# Designing a minibinder against rubrerythrin

Our target is rubrerythrin from Frankiaceae.

Target sequence: MDEQDFRAAARDLSRLDHLDVPELEVVYKLERTSGFFYFQLADSLRNEEAAELLRRNGRGEWGHASRMQQALTIKLGCPYEPSADLEGGYPLGPPPPVDAALLAAIARGERAGDADYQRWAGTEPDPNVARLLRINGREDSQHADRVARVSALLDADM

Starting binder sequence: MIEKLKELYKKAVKFKFAVEEVMYSFFMNYPNGEDSPEGQKIKKIFYEAKRISEELKELLEELQ

Predicted complex (target, then binder):
Amino acid sequence: MDEQDFRAAARDLSRLDHLDVPELEVVYKLERTSGFFYFQLADSLRNEEAAELLRRNGRGEWGHASRMQQALTIKLGCPYEPSADLEGGYPLGPPPPVDAALLAAIARGERAGDADYQRWAGTEPDPNVARLLRINGREDSQHADRVARVSALLDADM
Amino acid sequence: MIEKLKELYKKAVKFKFAVEEVMYSFFMNYPNGEDSPEGQKIKKIFYEAKRISEELKELLEELQ
Repeated sequence: MDEQDFRAAARDLSRLDHLDVPELEVVYKLERTSGFFYFQLADSLRNEEAAELLRRNGRGEWGHASRMQQALTIKLGCPYEPSADLEGGYPLGPPPPVDAALLAAIARGERAGDADYQRWAGTEPDPNVARLLRINGREDSQHADRVARVSALLDADM
Repeated sequence: MIEKLKELYKKAVKFKFAVEEVMYSFFMNYPNGEDSPEGQKIKKIFYEAKRISEELKELLEELQ
């Protein structure tokens, strides 16, 4: 169950206070997945302004993956290159309907992601890695704000 | 020679990450940023930085 693997990985990470190398690789893969998911949703919309907001979030998530590669490079002490499997993310099913309930769930997930990143940063002994985690967290809250704007745009089309 | 080349490789990787940070920040924060002339130029600079890093890695592998 491909969607189950993505959700299970996210749930398992949310139970942790600290991320070591294997967990950072899972976060990398999840951030790649989140980017693909935003692009998938954007491609399903007729409202081009709303689609653009979701694509901006998608590029932001791939920026988060880049910071996880930087964090891995720091922790390993040498340049880290993610495998093609990690870069490809978890498999996604067909896009769900983009409705108010989905957008609210995505926004809550983004804010929960912010809290997770801040918690992980709090136990991270390397200050450069901690900073990368905190930036990702703050950007997740910005993503949630853009999802709220998408919801408003789609409501106006009704 | 090899130690100096290793240091150059690390600097190239850091530069690539710095460009990538600018690139994704621009794409996220500017409407239609990736499709703009500015976004396309930043993207090209990123791929050039990535290629330089890869060639330095290959050179190190050939010398070791």

Every structure here is generated by a model, and every effect on binding is predicted from those structures, not measured.

## The binder's first helix

We begin with p.Tyr9Lys + p.Phe17Leu + p.Tyr24Trp + p.Glu34Asp, and our model estimates that these edits greatly diminish binding. In the starting binder's first helix, Tyr9 rests on target Pro79, Phe17 covers target Gln69, Gln70 and Thr73, and Tyr24 lies against target Arg59, Trp62, Gly63 and Ser66. In the binder's loop, Glu34 forms a salt bridge with target Arg59. The edited binder cannot be placed reliably. Tryptophan may be too bulky so near the target helix, but we cannot separate the edits. The starting binder remains the current lead.

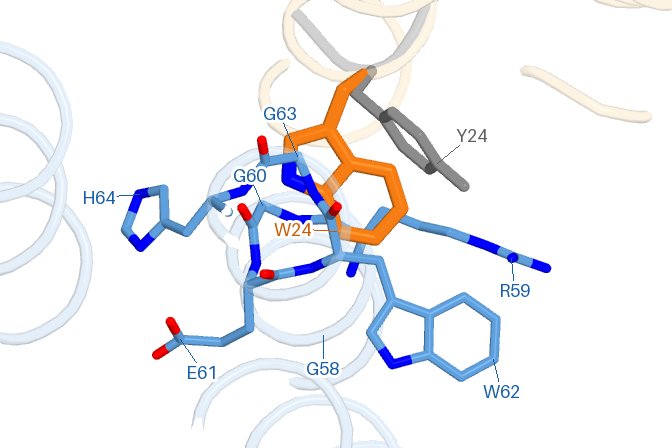
Here p.Tyr24Trp is overlaid on the earlier pose near target Arg59, Trp62 and Gly63, with the old side chain gray, the new one orange and target residues blue. Dashes in these pictures mark polar contacts in a single prediction; the text goes by what most predictions agree on, which may be fewer bonds.

Now take p.Phe17Leu alone. Its predicted affinity: essentially unaltered. Leucine still touches target Gln69 and Gln70 but gives up Thr73. Meanwhile, binder Lys10 meets target Pro79, and binder Glu21 settles against target Arg67 and hydrogen bonds to Gln70, which may compensate. The ring appears dispensable, but with no gain we keep phenylalanine.

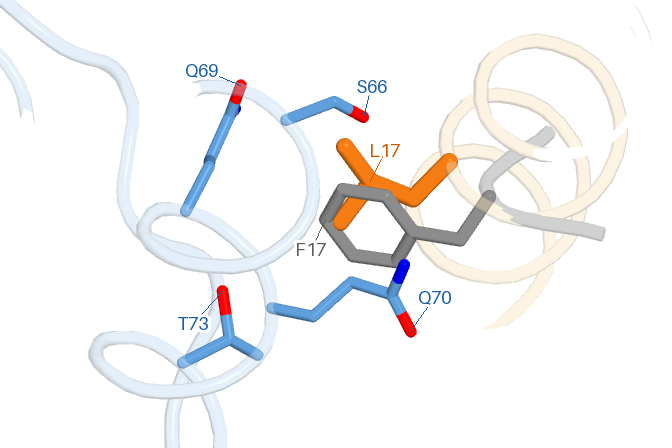
This is p.Phe17Leu beside target Ser66, Gln69, Gln70 and Thr73.

Carrying p.Glu21Ile + p.Tyr24Phe + p.Asn32Asp + p.Glu34His, the next design is predicted to bind far less well than the current lead. It removes the acidic groups with which binder Glu21 and Glu34 pair with target Arg67 and Arg59. It also strips the hydroxyl from binder Tyr24 and makes binder position 32 negative, where asparagine has a backbone hydrogen bond with target Glu52. Poorer charge matching is plausible, though there is no trustworthy pose to check it against.

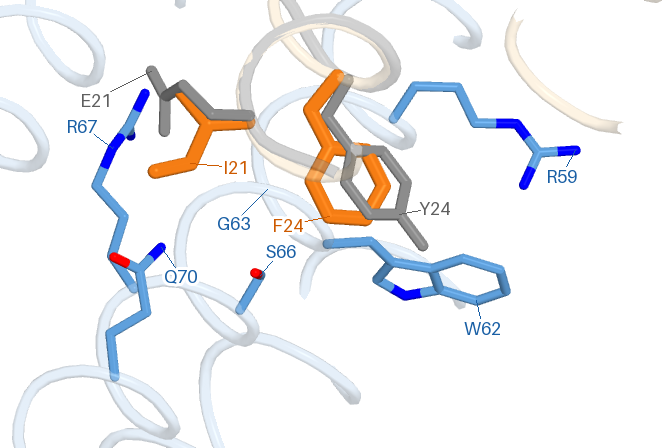
The edits p.Tyr24Phe + p.Glu21Ile are laid onto the earlier pose, near target Arg59, Trp62, Arg67 and Gln70.

Here's what p.Glu20Lys + p.Asn29Val + p.Pro31Ala + p.Glu34Asn does to this binder: it sharply lowers predicted affinity. In the current lead, Glu20 hydrogen bonds to target Ser66. Where helix turns into loop, binder Asn29 has a backbone hydrogen bond with target Arg56, and binder Pro31 leans on that same arginine. The new design finds no convincing position. Reversing the charge at 20 and removing it at 34 are both suspects.

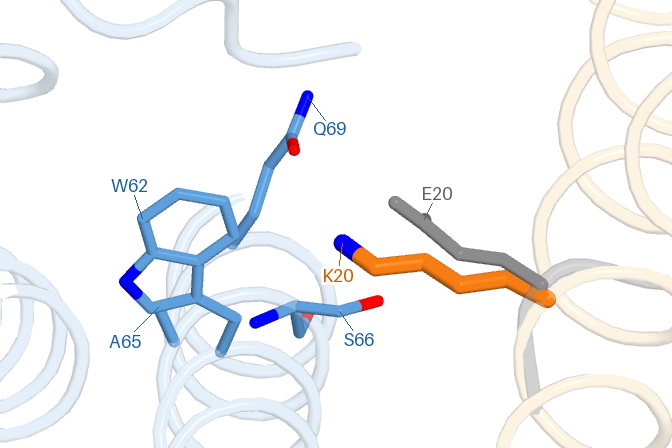
We see p.Glu20Lys superimposed on the earlier pose, with target Trp62, Ala65, Ser66 and Gln69.

For p.Glu21Ala, the computed outcome is a loss in engagement of the target. Binder Glu21 forms a salt bridge with target Arg67, although it also sits near the like charge of target Glu139. Alanine makes no lasting contact. I infer that a polar side chain reaching the target is worth more here than relief from that repulsion.

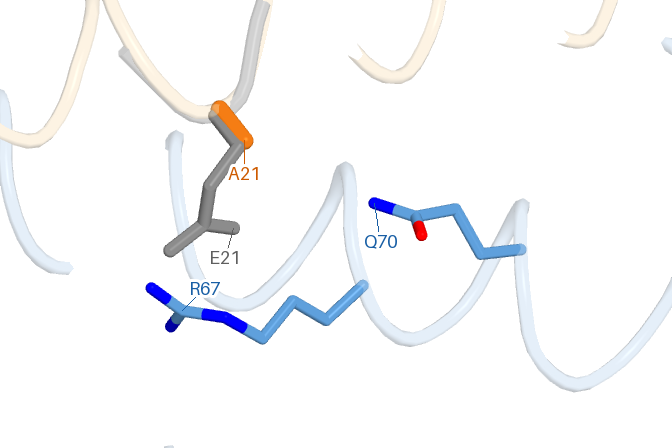
This view shows p.Glu21Ala with target Arg67 and Gln70.

## The binder's loop and its flanking helices

Introduce p.Tyr9Arg + p.Phe27Leu + p.Tyr30Thr + p.Glu38Ile and what you get is a steep decline in predicted binding. Before the edits, binder Tyr9 and Phe27 lie against target Pro79 and Arg59, respectively. Tyr30, in the binder's loop, only grazes target Glu52 and Arg56, and Glu38, in its second helix, has no persistent partner. Afterward, the binder's placement is uncertain. Losing aromatic surface could matter, but no single edit can take the blame.

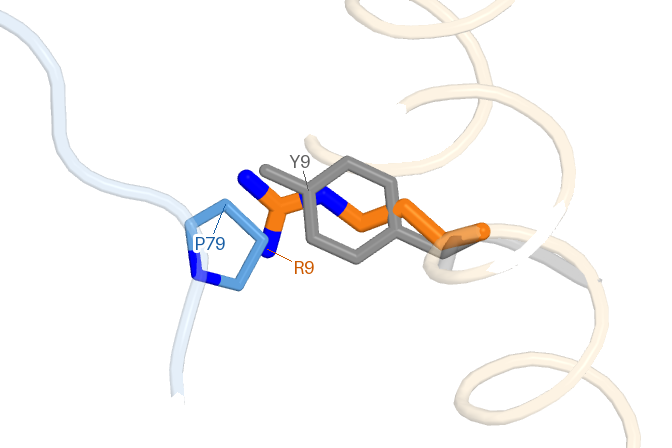
Here p.Tyr9Arg is set onto the earlier pose beside target Pro79.

Our model estimates that p.Tyr30Thr on its own boosts binding. Threonine, like tyrosine, just brushes target Glu52 and Arg56, so its own contacts do not explain the gain. Farther along the loop, binder Glu34 now nestles against target Arg59; perhaps a smaller residue lets the loop settle differently. Notice that a useful edit can hide inside an unfavorable combination. This design becomes the current lead.

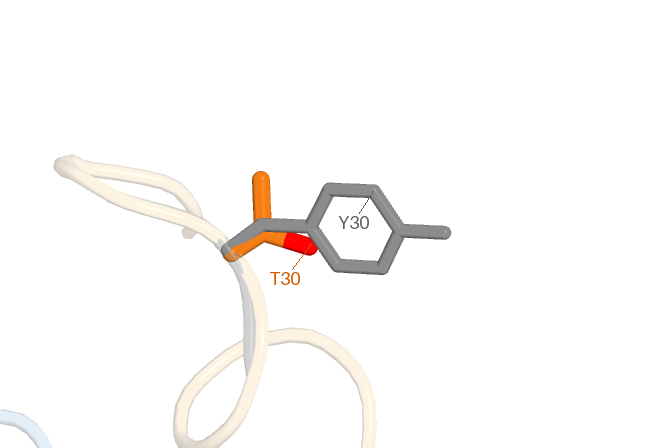
This is p.Tyr30Thr, with no target residue near enough to be drawn.

## Along the target helix, from Ser66 to Ile74

Predicted affinity for p.Glu20Leu: severely compromised. Binder Glu20 both touches target Ser66 and hydrogen bonds to it, and with leucine the model cannot settle on a binding arrangement. Leucine's side chain has nothing to offer a serine hydroxyl, so this isolated edit suggests that the site needs a polar partner.

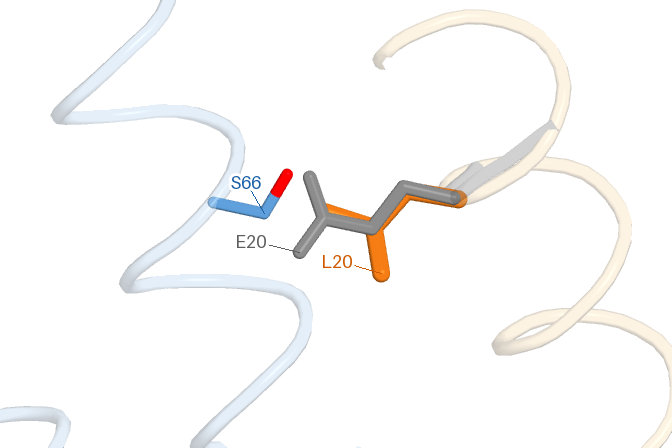
The edit p.Glu20Leu is overlaid on the earlier pose next to target Ser66.

With p.Lys10Tyr + p.Lys14Met + p.Glu21Gln + p.Glu48Ala, the binder is expected to bind better than the current lead. Neither lysine holds a stable contact, whereas binder Tyr10 lies across target Thr73, Cys78 and Pro79, and binder Met14 reaches target Gln70 and Ile74. Binder Gln21 gives up the salt bridge but stays against target Arg67 and hydrogen bonds to Ser66 and Gln70. Position 48, in the binder's second helix, has no regular partner before or after.

Elsewhere, binder Glu34 loses its close packing with target Arg59, and binder Lys43 no longer holds a like charge near that arginine. Burying more nonpolar surface around the end of the target helix probably helps, although the credit belongs to the group. All four edits enter the current lead.

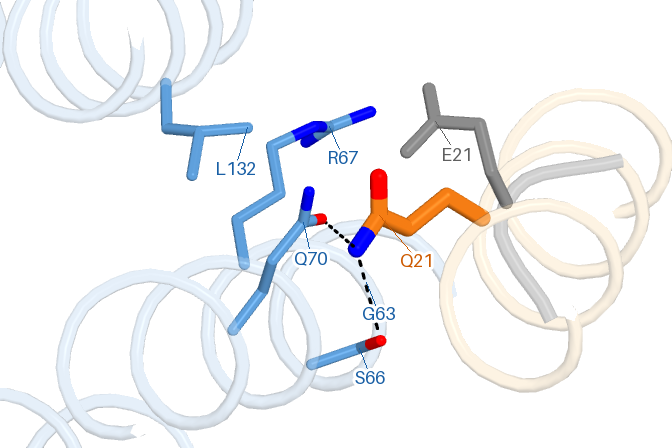
We see p.Glu21Gln among target Gly63, Ser66, Arg67, Gln70 and Leu132.

Here's what p.Met14Ala does: it drastically lowers computed affinity. Methionine's long, flexible side chain extends to target Gln70 and Ile74. Alanine is presumably too short for that, and no dependable pose emerges. This points to Met14 as an important support in the current lead, without showing that it caused the whole earlier gain.

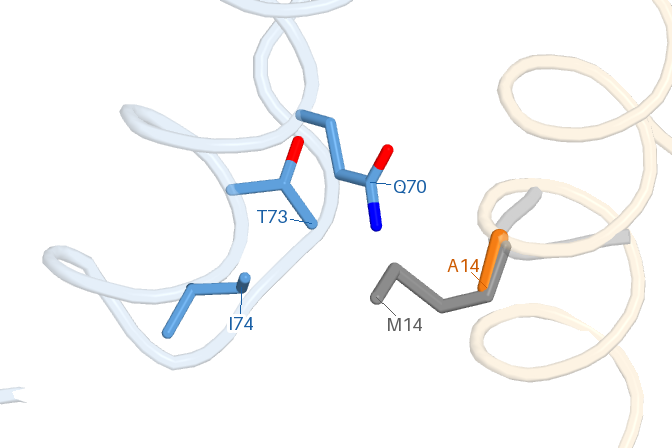
Here p.Met14Ala is laid onto the earlier pose by target Gln70, Thr73 and Ile74.

The predicted outcome of p.Phe17Leu in this new background is no real change in engagement. Again leucine keeps target Gln69 and Gln70 and lets go of Thr73, which binder Met14 now picks up. Binder Tyr9 gains a hydrogen bond to target Glu81, and binder Gln21 bonds to the backbone of target Ser66. The neighbors seem able to make up for a smaller side chain. We retain Phe17.

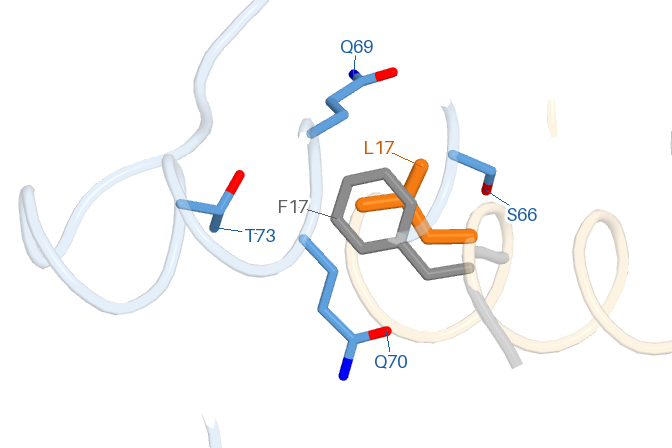
This view places p.Phe17Leu against target Ser66, Gln69, Gln70 and Thr73.

Introduce p.Phe17Arg + p.Gln21Glu + p.Asn29Asp + p.Lys57His and you get a large decline in modelled binding. Charged residues replace binder Phe17 and Gln21, which both contact target Gln70. Binder Asn29 only skims target Arg56, Gln142 and Arg146, and binder Lys57 scarcely meets target Glu81. The new pose is too uncertain to read. Since earlier leads carry Glu21, arginine at the packing position 17 is a tempting explanation, but it is never tested alone.

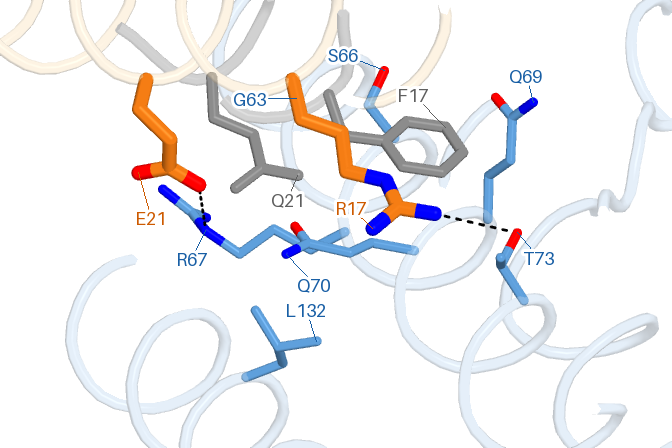
The edits p.Phe17Arg + p.Gln21Glu appear with target Ser66, Arg67, Gln69, Gln70 and Thr73.

Our model estimates that p.Tyr10Ile + p.Gln21Asp + p.Tyr24Trp + p.Asn32Tyr greatly weakens binding. Binder Ile10 keeps target Pro79 but loses Thr73 and Cys78. Binder Asp21 forms a salt bridge with target Arg67 in place of the hydrogen bonds to Ser66 and Gln70. Binder Trp24 still lies against target Arg59, Trp62 and Gly63, while binder Tyr32 holds no consistent contact.

Unedited binder residues feel it too: Met14 leaves target Gln70 and Ile74, and Met28 leaves target Arg146, although Phe27 gains a backbone hydrogen bond with target Arg59. Apparently, a recovered salt bridge cannot pay for all that lost packing.

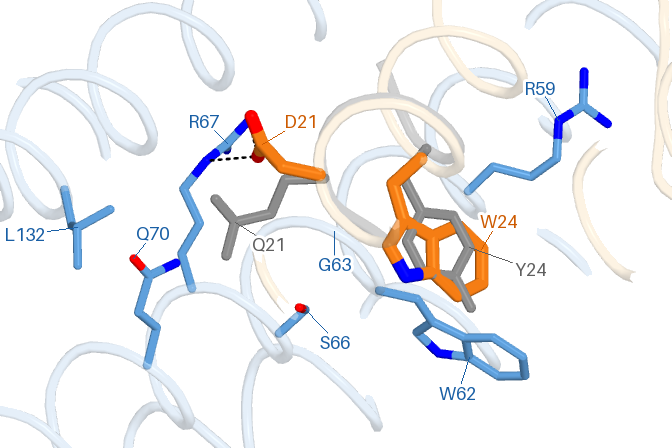
Here are p.Tyr24Trp + p.Gln21Asp with target Arg59, Trp62, Ser66, Arg67 and Gln70.

## Around target Glu52, Arg56 and Arg59

Expected affinity for p.Asn32Tyr alone: about the same. This loop position keeps its backbone hydrogen bond with target Glu52, and tyrosine adds some packing there. A backbone bond need not depend on the side chain, which may explain the tolerance. By itself, then, this edit does not reproduce the previous loss. Asn32 stays.

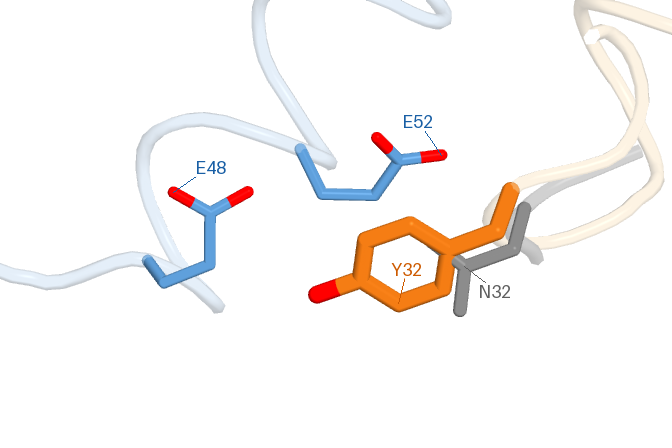
This is p.Asn32Tyr near target Glu48 and Glu52.

Carrying p.Val13Ala + p.Phe17Gln + p.Met28His + p.Pro31Glu, the binder is impaired in predicted binding relative to the current lead. Binder Ala13 still touches target Pro79. Binder Gln17 stays against target Gln69 and Gln70, hydrogen bonds to Thr73 and makes a backbone hydrogen bond with Ser66. Binder His28 trades methionine's packing against target Glu139 and Arg146 for hydrogen bonds to Gln142, His143 and Arg146. Binder Glu31 hardly reaches target Arg56, where proline sits in the current lead.

Binder Met14 gains contacts with target Gln70 and Thr73, and binder Lys16 pairs with target Glu81, while binder Gln21 loses its bond to target Ser66. These contacts do not clearly explain the loss; the new polar groups may pay more for shedding water than their bonds return.

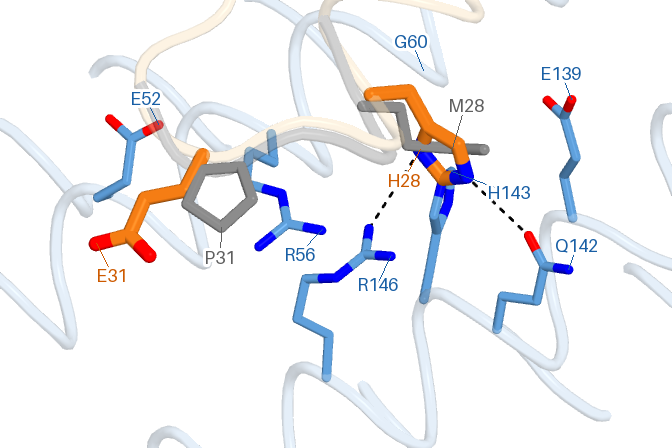
We see p.Met28His + p.Pro31Glu with target Glu52, Arg56, Gln142, His143 and Arg146.

Here's what p.Met28Gln does: it leaves predicted affinity roughly unchanged. Near the end of the binder's first helix, Met28 fits against target Gly60, Glu139, His143 and Arg146, and has a backbone hydrogen bond with Arg56. Glutamine preserves that bond, lies against Arg56 and Gly60, and hydrogen bonds to Glu139, His143 and Arg146. A flexible polar chain of similar length seems a fair exchange. The current lead keeps methionine.

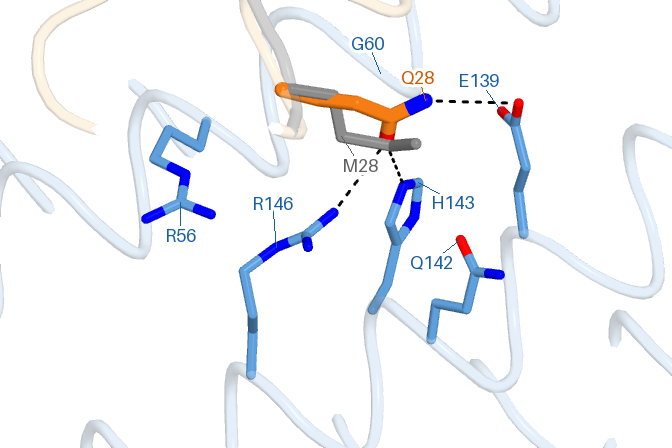
This view shows p.Met28Gln among target Arg56, Gly60, Glu139, His143 and Arg146.

For p.Met28Tyr, the modelled outcome is a loss in engagement. Tyrosine retains target Gly60, His143 and Arg146, adds packing against Arg56 and Asn57, and has backbone hydrogen bonds with Arg56 and Arg146. Binder Asn29 also gains a backbone bond with target Arg56. But contact with target Glu139 disappears, as it does with histidine. That loss, or a rigid ring's poorer fit, may be what separates these residues from methionine and glutamine.

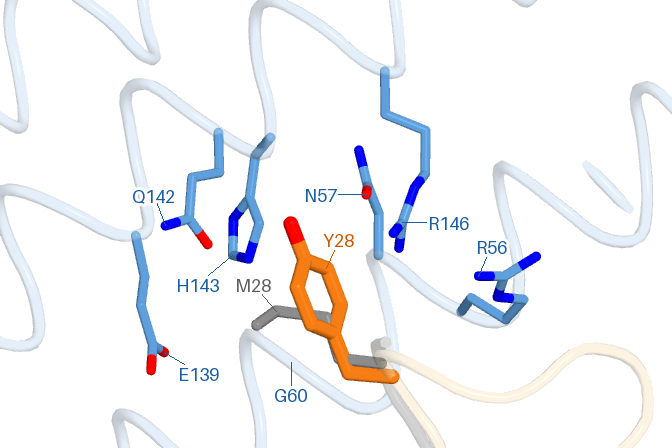
Here p.Met28Tyr appears with target Arg56, Asn57, Gly60, Glu139, His143 and Arg146.

Introduce p.Pro31Trp and what you get is no appreciable shift in predicted binding. Proline rests on target Arg56, whereas tryptophan lies against target Glu49 and Glu52. This loop position seems to swap one patch for a comparable one, and we do not carry the edit forward.

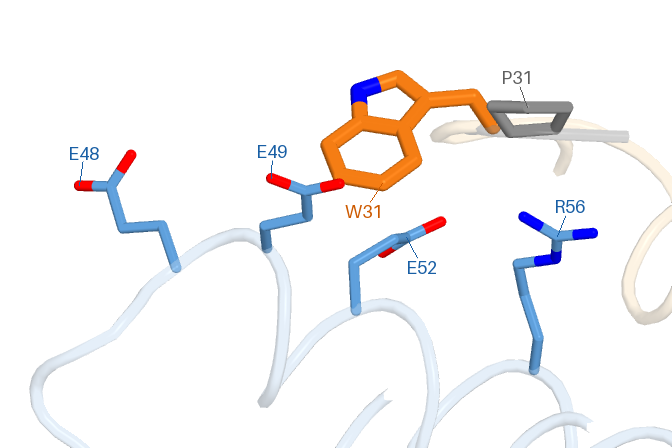
This is p.Pro31Trp beside target Glu48, Glu49, Glu52 and Arg56.

Our model estimates that p.Phe27Met makes little difference to binding. Methionine lies along target Arg59 as phenylalanine does, and binder Asn29 gains a backbone hydrogen bond with target Arg56. Arginine has a hydrocarbon stem, which either nonpolar side chain can plausibly cover. Phe27 remains.

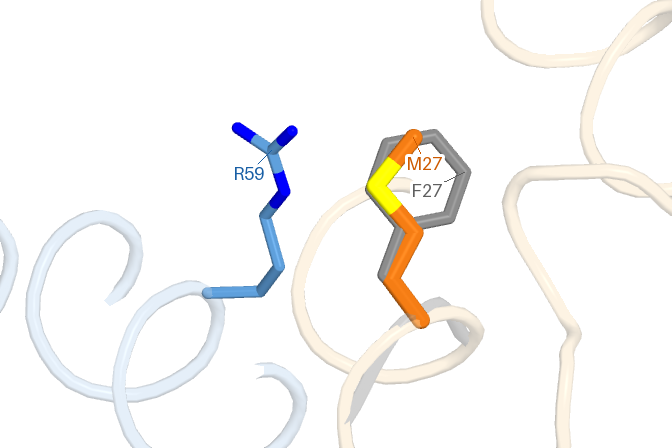
The edit p.Phe27Met is shown next to target Arg59.

## The interface as a whole

The best design overall carries p.Lys10Tyr + p.Lys14Met + p.Glu21Gln + p.Tyr30Thr + p.Glu48Ala. It is predicted to bind better than the starting binder, and its interface is modelled with confidence.

Final binder sequence: MIEKLKELYYKAVMFKFAVEQVMYSFFMNTPNGEDSPEGQKIKKIFYAAKRISEELKELLEELQ

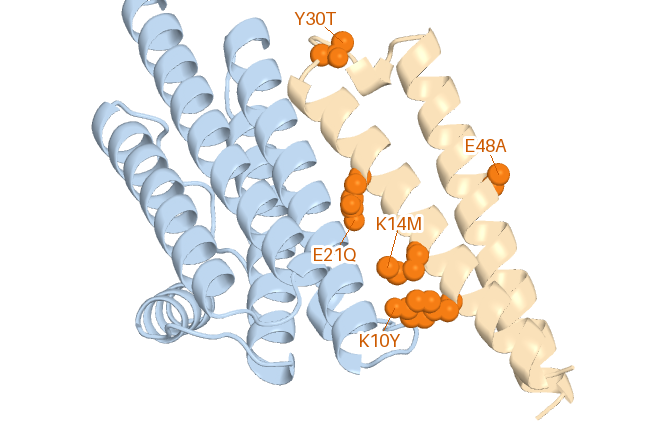
The whole final complex has the target in pale blue and the binder in pale orange, with side chains that differ from the start as orange spheres.

So what does this target want? The predictions favor an interface carried by the binder's first helix, with packing on either side of a polar center. At one end, they favor a long nonpolar side chain at 14, reaching target Gln70 and Ile74, alongside Tyr10, whose own contribution is not isolated. Binder Tyr9 and Val13 cover target Pro79, and either phenylalanine or leucine serves at 17. In the center, they favor Glu20 facing target Ser66 and a long polar residue at 21, facing Arg67.

Toward the other end, binder Tyr24 lies over target Trp62 and Gly63; its replacements appear only in unfavorable combinations. Position 27 accepts phenylalanine or methionine, and 28 suits flexible methionine or glutamine. In the binder's loop, threonine is preferred to tyrosine at 30, positions 31 and 32 each tolerate an aromatic residue, and every lead keeps Glu34 for target Arg59.

The predictions argue against alanine at 14 or 21, leucine at 20 and tyrosine at 28, and less directly against changing several interface charges together. They favor preserving the reach and chemistry of these side chains over simply collecting new contacts.